Designing an antibody against a clostridial recombinase domain

The target is a Clostridia protein containing a resolvase/invertase-type recombinase catalytic domain. The site spans two helices and their neighboring loops, a largely polar surface, and the binder is an antibody Fv. Nothing here was made or tested, so all structures and outcomes are computed.

Target sequence: MKRVWIYSRIANAENLNDVYLIGQERSLKKLAEQHCFSIVGYSRDIGSGLNLNRKGLKEIENAISVNAIDTVIVKDMSRIGRNVFDVLSLLRDWKEQGIELLTADEL

Starting design: VH: EVQLVESGGGLMRPGGSLKLSCAASGFTFSKYRMSWVRQTPEKRLEWVAYISTSEDYKYYADTEKGRFTISRDNAKNTLYLQLSSLKIEDTAMYYCVRLTRGSGGGEYWGQGTSVTVSS VL: DIKMTQSPSSMYASLGERVTFTCKASQDVKNVVSWFQQRPGKSPKTLIYRASNLADGVPSRFSGSGSGQDYSLTISSLEYEDMGVYFCLQDFGKSLTFGGGTKLELK

Here is the predicted structure of the unmutated complex.
Amino acid sequence: MKRVWIYSRIANAENLNDVYLIGQERSLKKLAEQHCFSIVGYSRDIGSGLNLNRKGLKEIENAISVNAIDTVIVKDMSRIGRNVFDVLSLLRDWKEQGIELLTADEL
Amino acid sequence: EVQLVESGGGLMRPGGSLKLSCAASGFTFSKYRMSWVRQTPEKRLEWVAYISTSEDYKYYADTEKGRFTISRDNAKNTLYLQLSSLKIEDTAMYYCVRLTRGSGGGEYWGQGTSVTVSS
Amino acid sequence: DIKMTQSPSSMYASLGERVTFTCKASQDVKNVVSWFQQRPGKSPKTLIYRASNLADGVPSRFSGSGSGQDYSLTISSLEYEDMGVYFCLQDFGKSLTFGGGTKLELK
Repeated sequence: MKRVWIYSRIANAENLNDVYLIGQERSLKKLAEQHCFSIVGYSRDIGSGLNLNRKGLKEIENAISVNAIDTVIVKDMSRIGRNVFDVLSLLRDWKEQGIELLTADEL
Repeated sequence: EVQLVESGGGLMRPGGSLKLSCAASGFTFSKYRMSWVRQTPEKRLEWVAYISTSEDYKYYADTEKGRFTISRDNAKNTLYLQLSSLKIEDTAMYYCVRLTRGSGGGEYWGQGTSVTVSS
Repeated sequence: DIKMTQSPSSMYASLGERVTFTCKASQDVKNVVSWFQQRPGKSPKTLIYRASNLADGVPSRFSGSGSGQDYSLTISSLEYEDMGVYFCLQDFGKSLTFGGGTKLELK
């Protein structure tokens, strides 16, 4: 049974931030439940994906480091970041730690 | 070569304070959780605290909560442990430990620094 | 807190014997178990991490196994240099817990 962390990110949409973030979370939660995954936690960020120094990603890194999860679920790869080299480097590091990234399309 | 060198131990009276340091080299310090573990005179290993790769998350053993503070300086590759309100029971060899990071080779232990608390 | 129980506290064995150490966790620790050797007068040294991975520079006569709550360390053929105390550790969740140790004495 996968132990999953659900991560959501949007660019700032002012008054719509909660609507878009809640939408991502609910959709990903349904997918995880349909696959009988164990949902360990959620985190979210509001901001551009230009760098990876974000509170929601740091929560994921901590969950990984304390061995709480084995899987991260996002809507798509752009939720992680907009810089391809940064994203690929992060995902390589996660894979070395035994962490799988899943996107909504893959589920 | 991975090296962890602890320092700052010594002889203290109950109620005293002491700051331990651990100088790290031979690896990317900022990528690893770091821990303090102590070995009592009875040779039992007791976890004291660990800290995430940054200052954002700190975890303490229940018996040490509130008296000890773990910290790190990633620019200086140094781990710290502030000991306060020392008790005789805190007498131990204090080890700096680099915790496992996925398949990265397991925990790495320093040589330890001795703390003795006696009246 | 998760308890790690090692038994017995000491054991005797002859050179060339197969020796097995055991640890029992109070709950499933998801194979996040390490084994350490402490030779007299030395700091602990990691033998096994993540239940079954041999640490760098550790002789192949050492192996680890187990899952769930039950973990073991095996020395396939005891050598003189293997004298010392053996500890297990769980690193699951947000805490670390060591076993009480098993002292290995040679005949």

Residues are numbered sequentially along each chain, not by an antibody scheme. Each trial modifies the baseline, the best design so far.

Problem: Light-chain V32 rests against target N67. What does the polar substitution V32T do in this first trial?

Solution: It is predicted to be harmless but no gain, so the baseline stays. T32 hydrogen bonds to target R3 and the pose shifts, with contacts gained and lost elsewhere apparently balancing out.

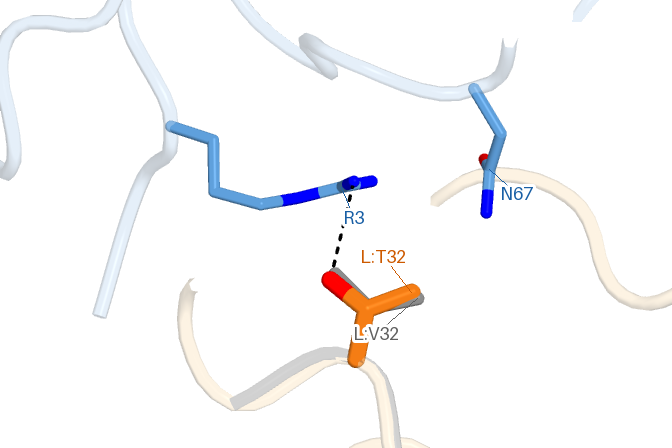
Light-chain V32T near target R3 and N67, with the old side chain gray, the new one orange and target residues blue. Only one of the repeated predictions is pictured each time, with dashes for its possible hydrogen bonds; some don't hold up in repeat predictions, and the text doesn't count them.

Problem: Light-chain D91 hydrogen bonds to target N67 through its own backbone. Does D91T matter?

Solution: The design ranks far worse, with no reliable pose. Threonine has the same backbone atoms, so the contact alone does not explain this. Aspartate may help shape the loop.

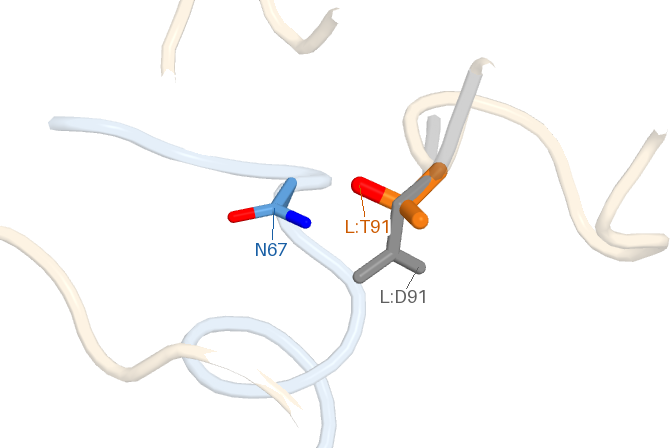
Light-chain D91T beside target N67.

Problem: Heavy-chain Y59 hydrogen bonds to target N62 and lies against V66. Light-chain F92 contacts target N67, and light-chain G93 grazes target V66. How do Y59H, F92M and G93M fare together?

Solution: Predicted binding is much weaker, and the binder cannot be placed with confidence. No single substitution can be blamed.

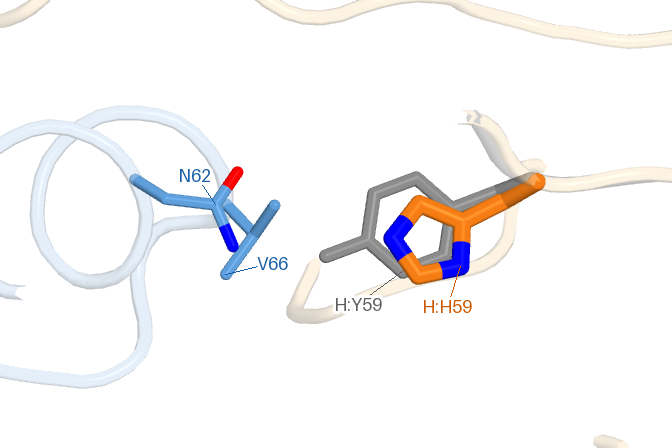
Heavy-chain Y59H with target N62 and V66.

Problem: What if heavy-chain Y59V alone replaces the ring that meets target N62 and V66?

Solution: The modelled interface deteriorates sharply, leaving no dependable pose. Valine is short and has no hydroxyl, so it probably cannot serve both target residues.

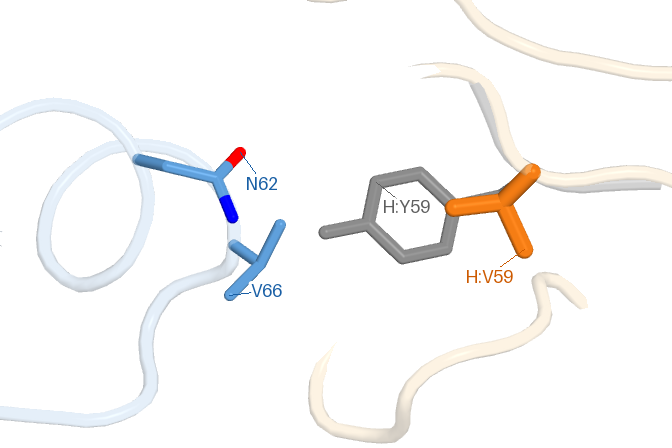
Heavy-chain Y59V with target N62 and V66.

Problem: Heavy-chain R33 lies against target S65 and hydrogen bonds to its backbone. What comes of R33Q?

Solution: Predicted affinity is far lower and the placement uncertain. Glutamine can donate hydrogen bonds, but may lack the reach or charge needed here.

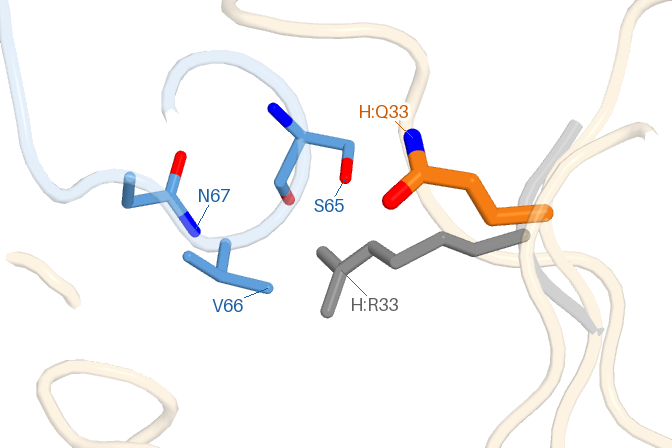
Heavy-chain R33Q near target S65, V66 and N67.

Problem: How does leucine, in heavy-chain Y59L, compare with the tyrosine facing target N62 and V66?

Solution: It ranks far worse, again without a credible pose. Hydrophobic bulk seems insufficient, which suggests that tyrosine's flat ring, its hydroxyl or both matter.

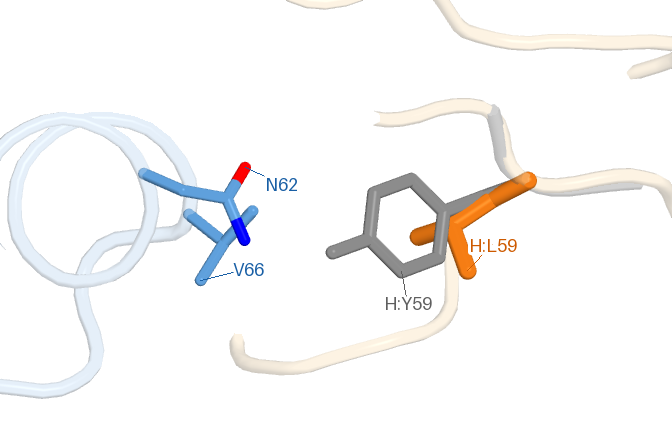
Heavy-chain Y59L with target N62 and V66.

Problem: Heavy-chain Y57 leans on target N62, light-chain R50 hydrogen bonds to target N67, and light-chain G93 skims target V66. What follows from Y57Q, R50A and G93S?

Solution: The combination is predicted to be very harmful, and no clear pose emerges. Losing a ring, removing a hydrogen bond donor or stiffening a loop could each contribute.

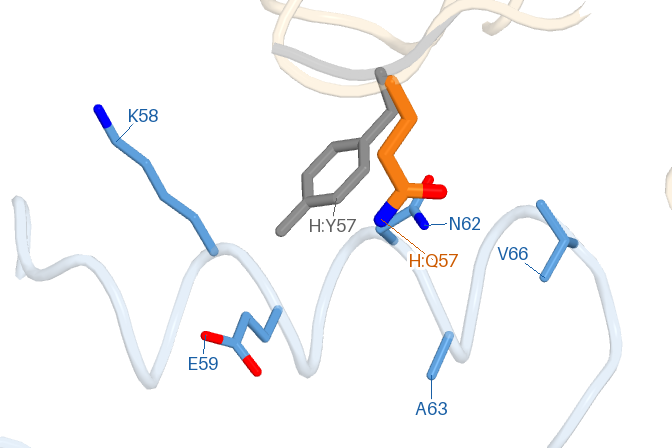
Heavy-chain Y57Q near target K58, N62 and V66.

Problem: Heavy-chain R101 forms a salt bridge with target D93 and touches Q97. What happens when R101K joins heavy-chain Y59T, at target N62 and V66, and light-chain D91Y, at target N67?

Solution: Predicted binding is far weaker, with no trustworthy pose. Lysine keeps the charge, but this trial cannot judge it, because the other positions have already proved sensitive.

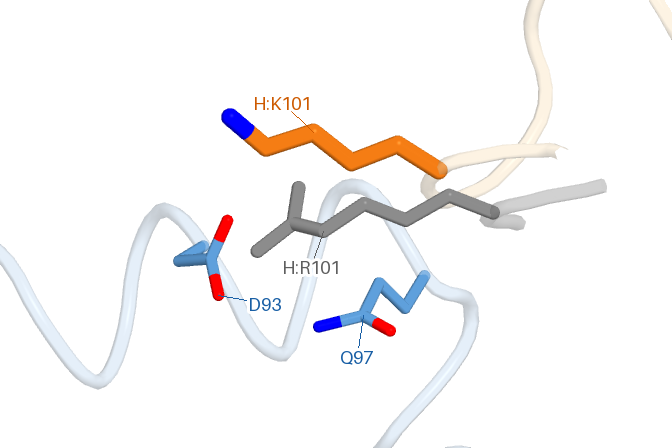
Heavy-chain R101K near target D93 and Q97.

Problem: Heavy-chain K31 has no steady contact with the target. What does K31Y change?

Solution: The modelled interface improves greatly, and this becomes the baseline. Y31 settles against target E96 and the pose shifts. Heavy-chain T53 now packs against and hydrogen bonds to target Q97, heavy-chain R33 moves from target S65 to N67, and heavy-chain Y50 loosens from target V66. A broad ring probably offers the stem of the glutamate a steadier surface than flexible lysine does.

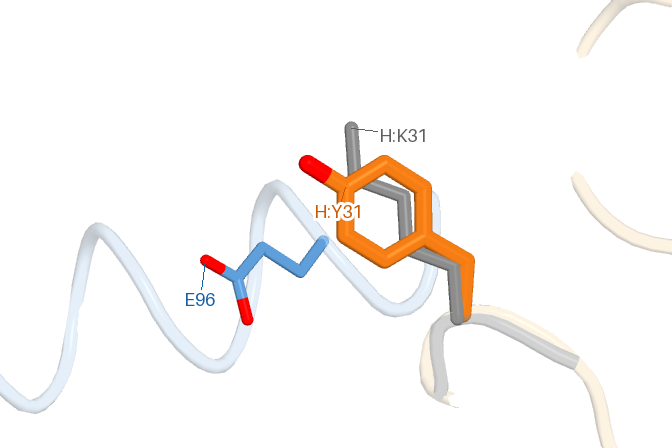
Heavy-chain K31Y beside target E96.

Problem: In the current pose, heavy-chain R101 hydrogen bonds to the backbone of target K95 and E96. What is the effect of R101S?

Solution: Predicted affinity is much lower, and the pose becomes unreliable. Serine is probably too short to make those bonds, with nothing in this variant to compensate.

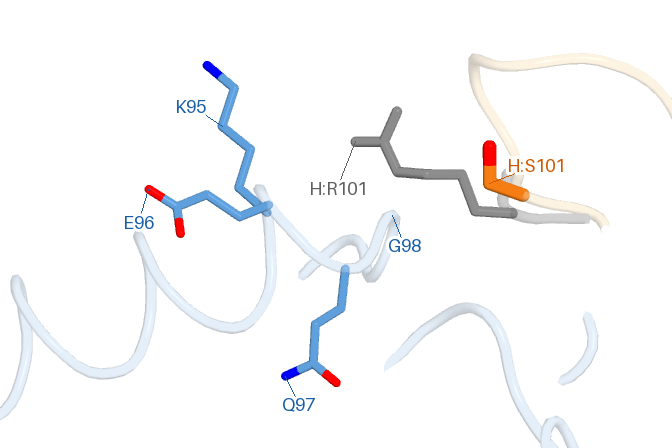
Heavy-chain R101S near target K95, E96, Q97 and G98.

Problem: Heavy-chain R101 binds the backbone of target K95 and E96, heavy-chain G102 brushes target G98, and light-chain D91 meets target N67. How do R101K, G102E and D91Y perform?

Solution: They rank far worse, with no convincing placement. The glutamate could crowd the loop or repel nearby target acids, but its effect is not isolated.

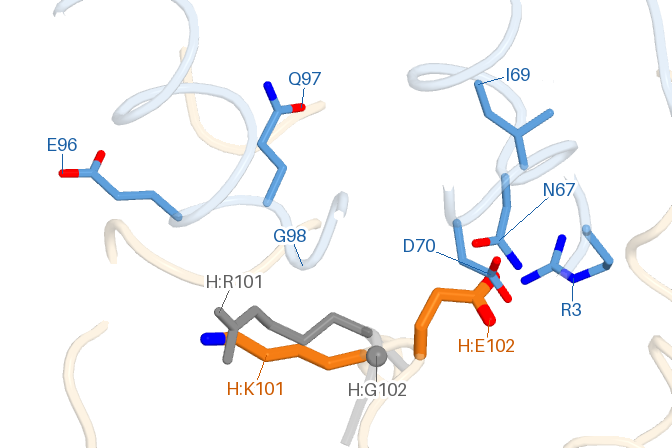
Heavy-chain G102E and R101K near target N67, D70, E96 and G98.

Problem: Heavy-chain Y57 now covers target E61, N62 and S65, and hydrogen bonds to N62. What does Y57K do?

Solution: It is predicted to be very harmful, leaving the pose unresolved. Lysine might pair with target E61, but likely cannot cover the helix as a ring does, and target K58 may repel it.

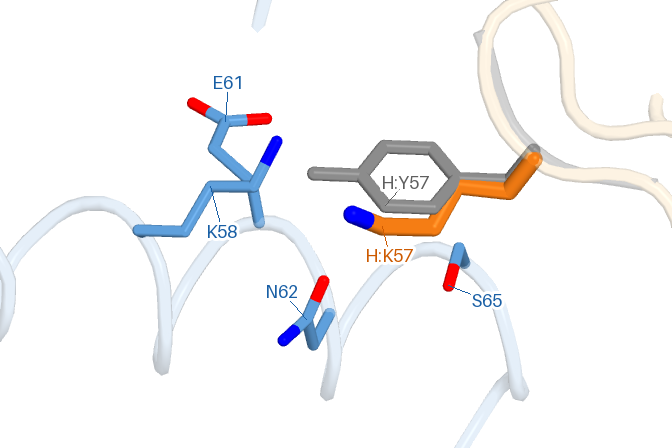
Heavy-chain Y57K with target K58, E61, N62 and S65.

Problem: Heavy-chain Y50 lightly touches target S65 and V66, heavy-chain S52 grazes target S65, and heavy-chain Y57 spans target E61, N62 and S65. What about Y50H, S52N and Y57F together?

Solution: The modelled interface deteriorates badly, and no firm pose is found. Keeping a ring at heavy-chain position 57 is not enough here, though the missing hydroxyl cannot be separated from the other changes.

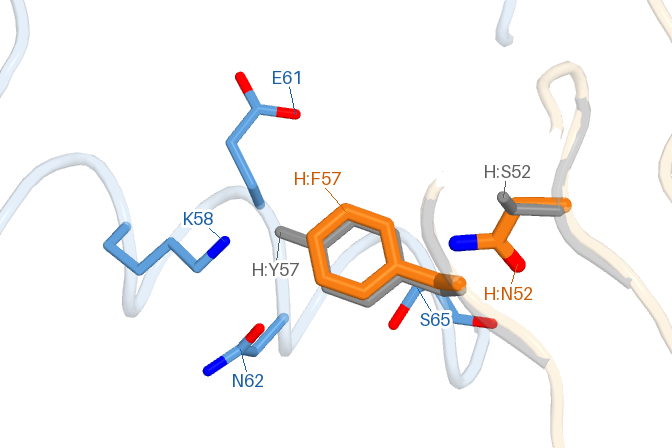
Heavy-chain Y57F and S52N near target K58, E61, N62 and S65.

Problem: Heavy-chain Y31 sits against target E96. How does another ring, Y31H, compare?

Solution: Predicted binding is much weaker. H31 makes no steady contact, and the pose slips back: heavy-chain T53 leaves target Q97, while heavy-chain R33 and Y50 resume their starting contacts. This suggests that the larger tyrosine ring holds the more favorable pose.

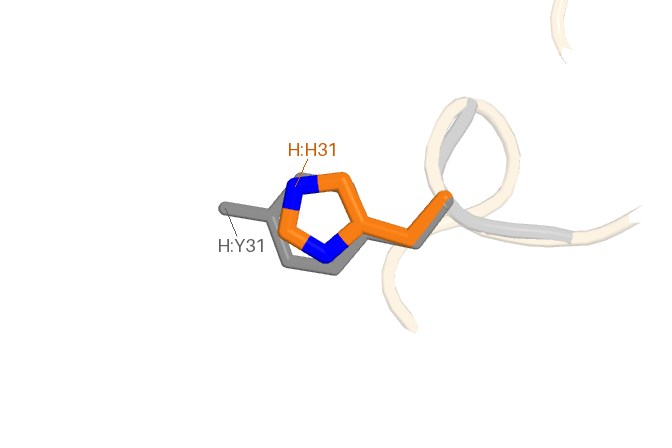
Heavy-chain Y31H, with no target residue close enough to be drawn.

Problem: Heavy-chain R101 bonds to the backbone of target K95 and E96, heavy-chain G105 has no steady contact, and light-chain F92 now lies on target A68. What do R101S, G105N and F92I do together?

Solution: The design ranks better, and all three join the baseline. S101 and I92 only brush the target, around N67, and N105 makes no lasting contact. Elsewhere, heavy-chain Y31 extends to target D93, and heavy-chain R33 and S52 pack against target S65. Hydrogen bonds from heavy-chain T53 to target Q97 and from heavy-chain Y57 to target N62 are lost. Since R101S alone ranks far worse, one or both companions apparently compensate, perhaps by letting the loops settle differently.

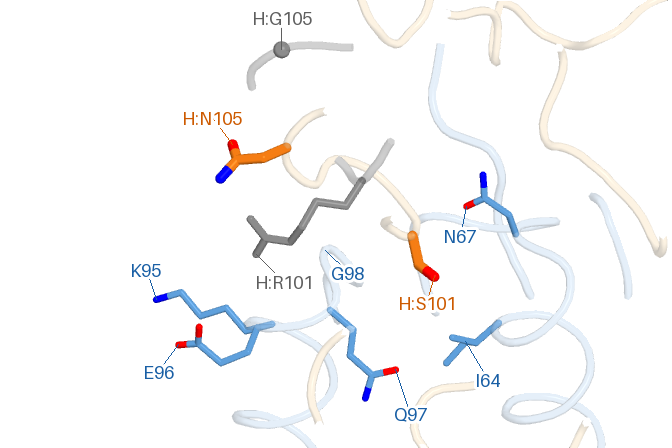
Heavy-chain R101S and G105N near target N67, E96, Q97 and G98.

Problem: Heavy-chain R33 rests on target S65 and N67, and heavy-chain S103 bonds backbone to backbone with target G98. Light-chain K30 contacts target R3 and hydrogen bonds to S38. What results from R33L, S103E and K30R?

Solution: Predicted affinity is far lower and the pose doubtful, so the baseline stays. Losing the arginine is a plausible cause, given R33Q, but the others may contribute.

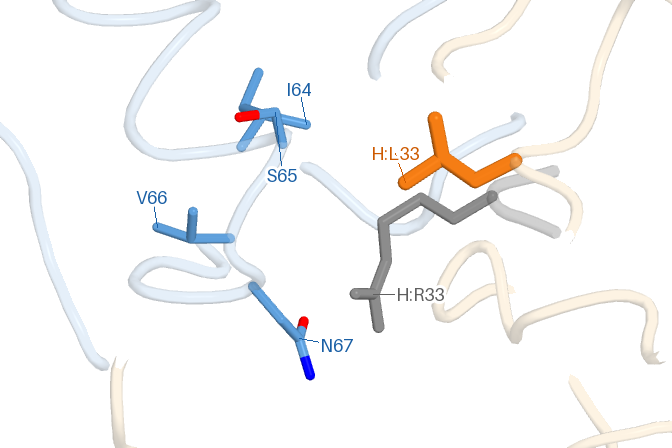
Heavy-chain R33L near target S65, V66 and N67.

The best design carries heavy-chain K31Y, R101S and G105N with light-chain F92I. It ranks far better than the start, and its interface is predicted with confidence.

Final design: VH: EVQLVESGGGLMRPGGSLKLSCAASGFTFSYYRMSWVRQTPEKRLEWVAYISTSEDYKYYADTEKGRFTISRDNAKNTLYLQLSSLKIEDTAMYYCVRLTSGSGNGEYWGQGTSVTVSS VL: DIKMTQSPSSMYASLGERVTFTCKASQDVKNVVSWFQQRPGKSPKTLIYRASNLADGVPSRFSGSGSGQDYSLTISSLEYEDMGVYFCLQDIGKSLTFGGGTKLELK

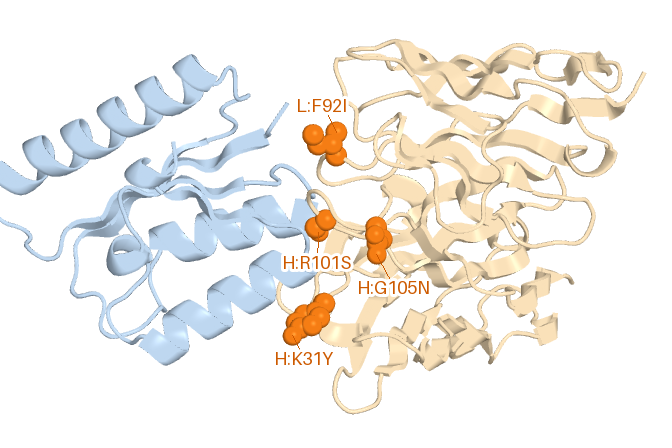
The final complex, with the target pale blue, the binder pale orange and side chains that differ from the start as orange spheres.

For this target, the predictions favor tyrosines laid against both helices: heavy-chain Y31 on target D93 and E96, heavy-chain Y57 along target E61, N62 and S65, and heavy-chain Y59 packing on target V66 while hydrogen bonding to N62 and S65. They also favor the long arginine of heavy-chain R33 across target S65 and N67.

Backbone hydrogen bonds complete the modelled interface, from heavy-chain G102 and light-chain D91 to target N67, light-chain G93 to target V66, and heavy-chain S103 to target G98. Keeping these residues looks prudent, though only D91 is tested alone. Light-chain K30 and V32 meet target R3, and threonine at position 32 is tolerated in the starting design.

The predictions argue against histidine or lysine at heavy-chain 31, lysine at 57, aliphatic side chains at 59 and glutamine at 33, and against threonine at light-chain 91. They favor serine at heavy-chain 101 only in the company of heavy-chain G105N and light-chain F92I.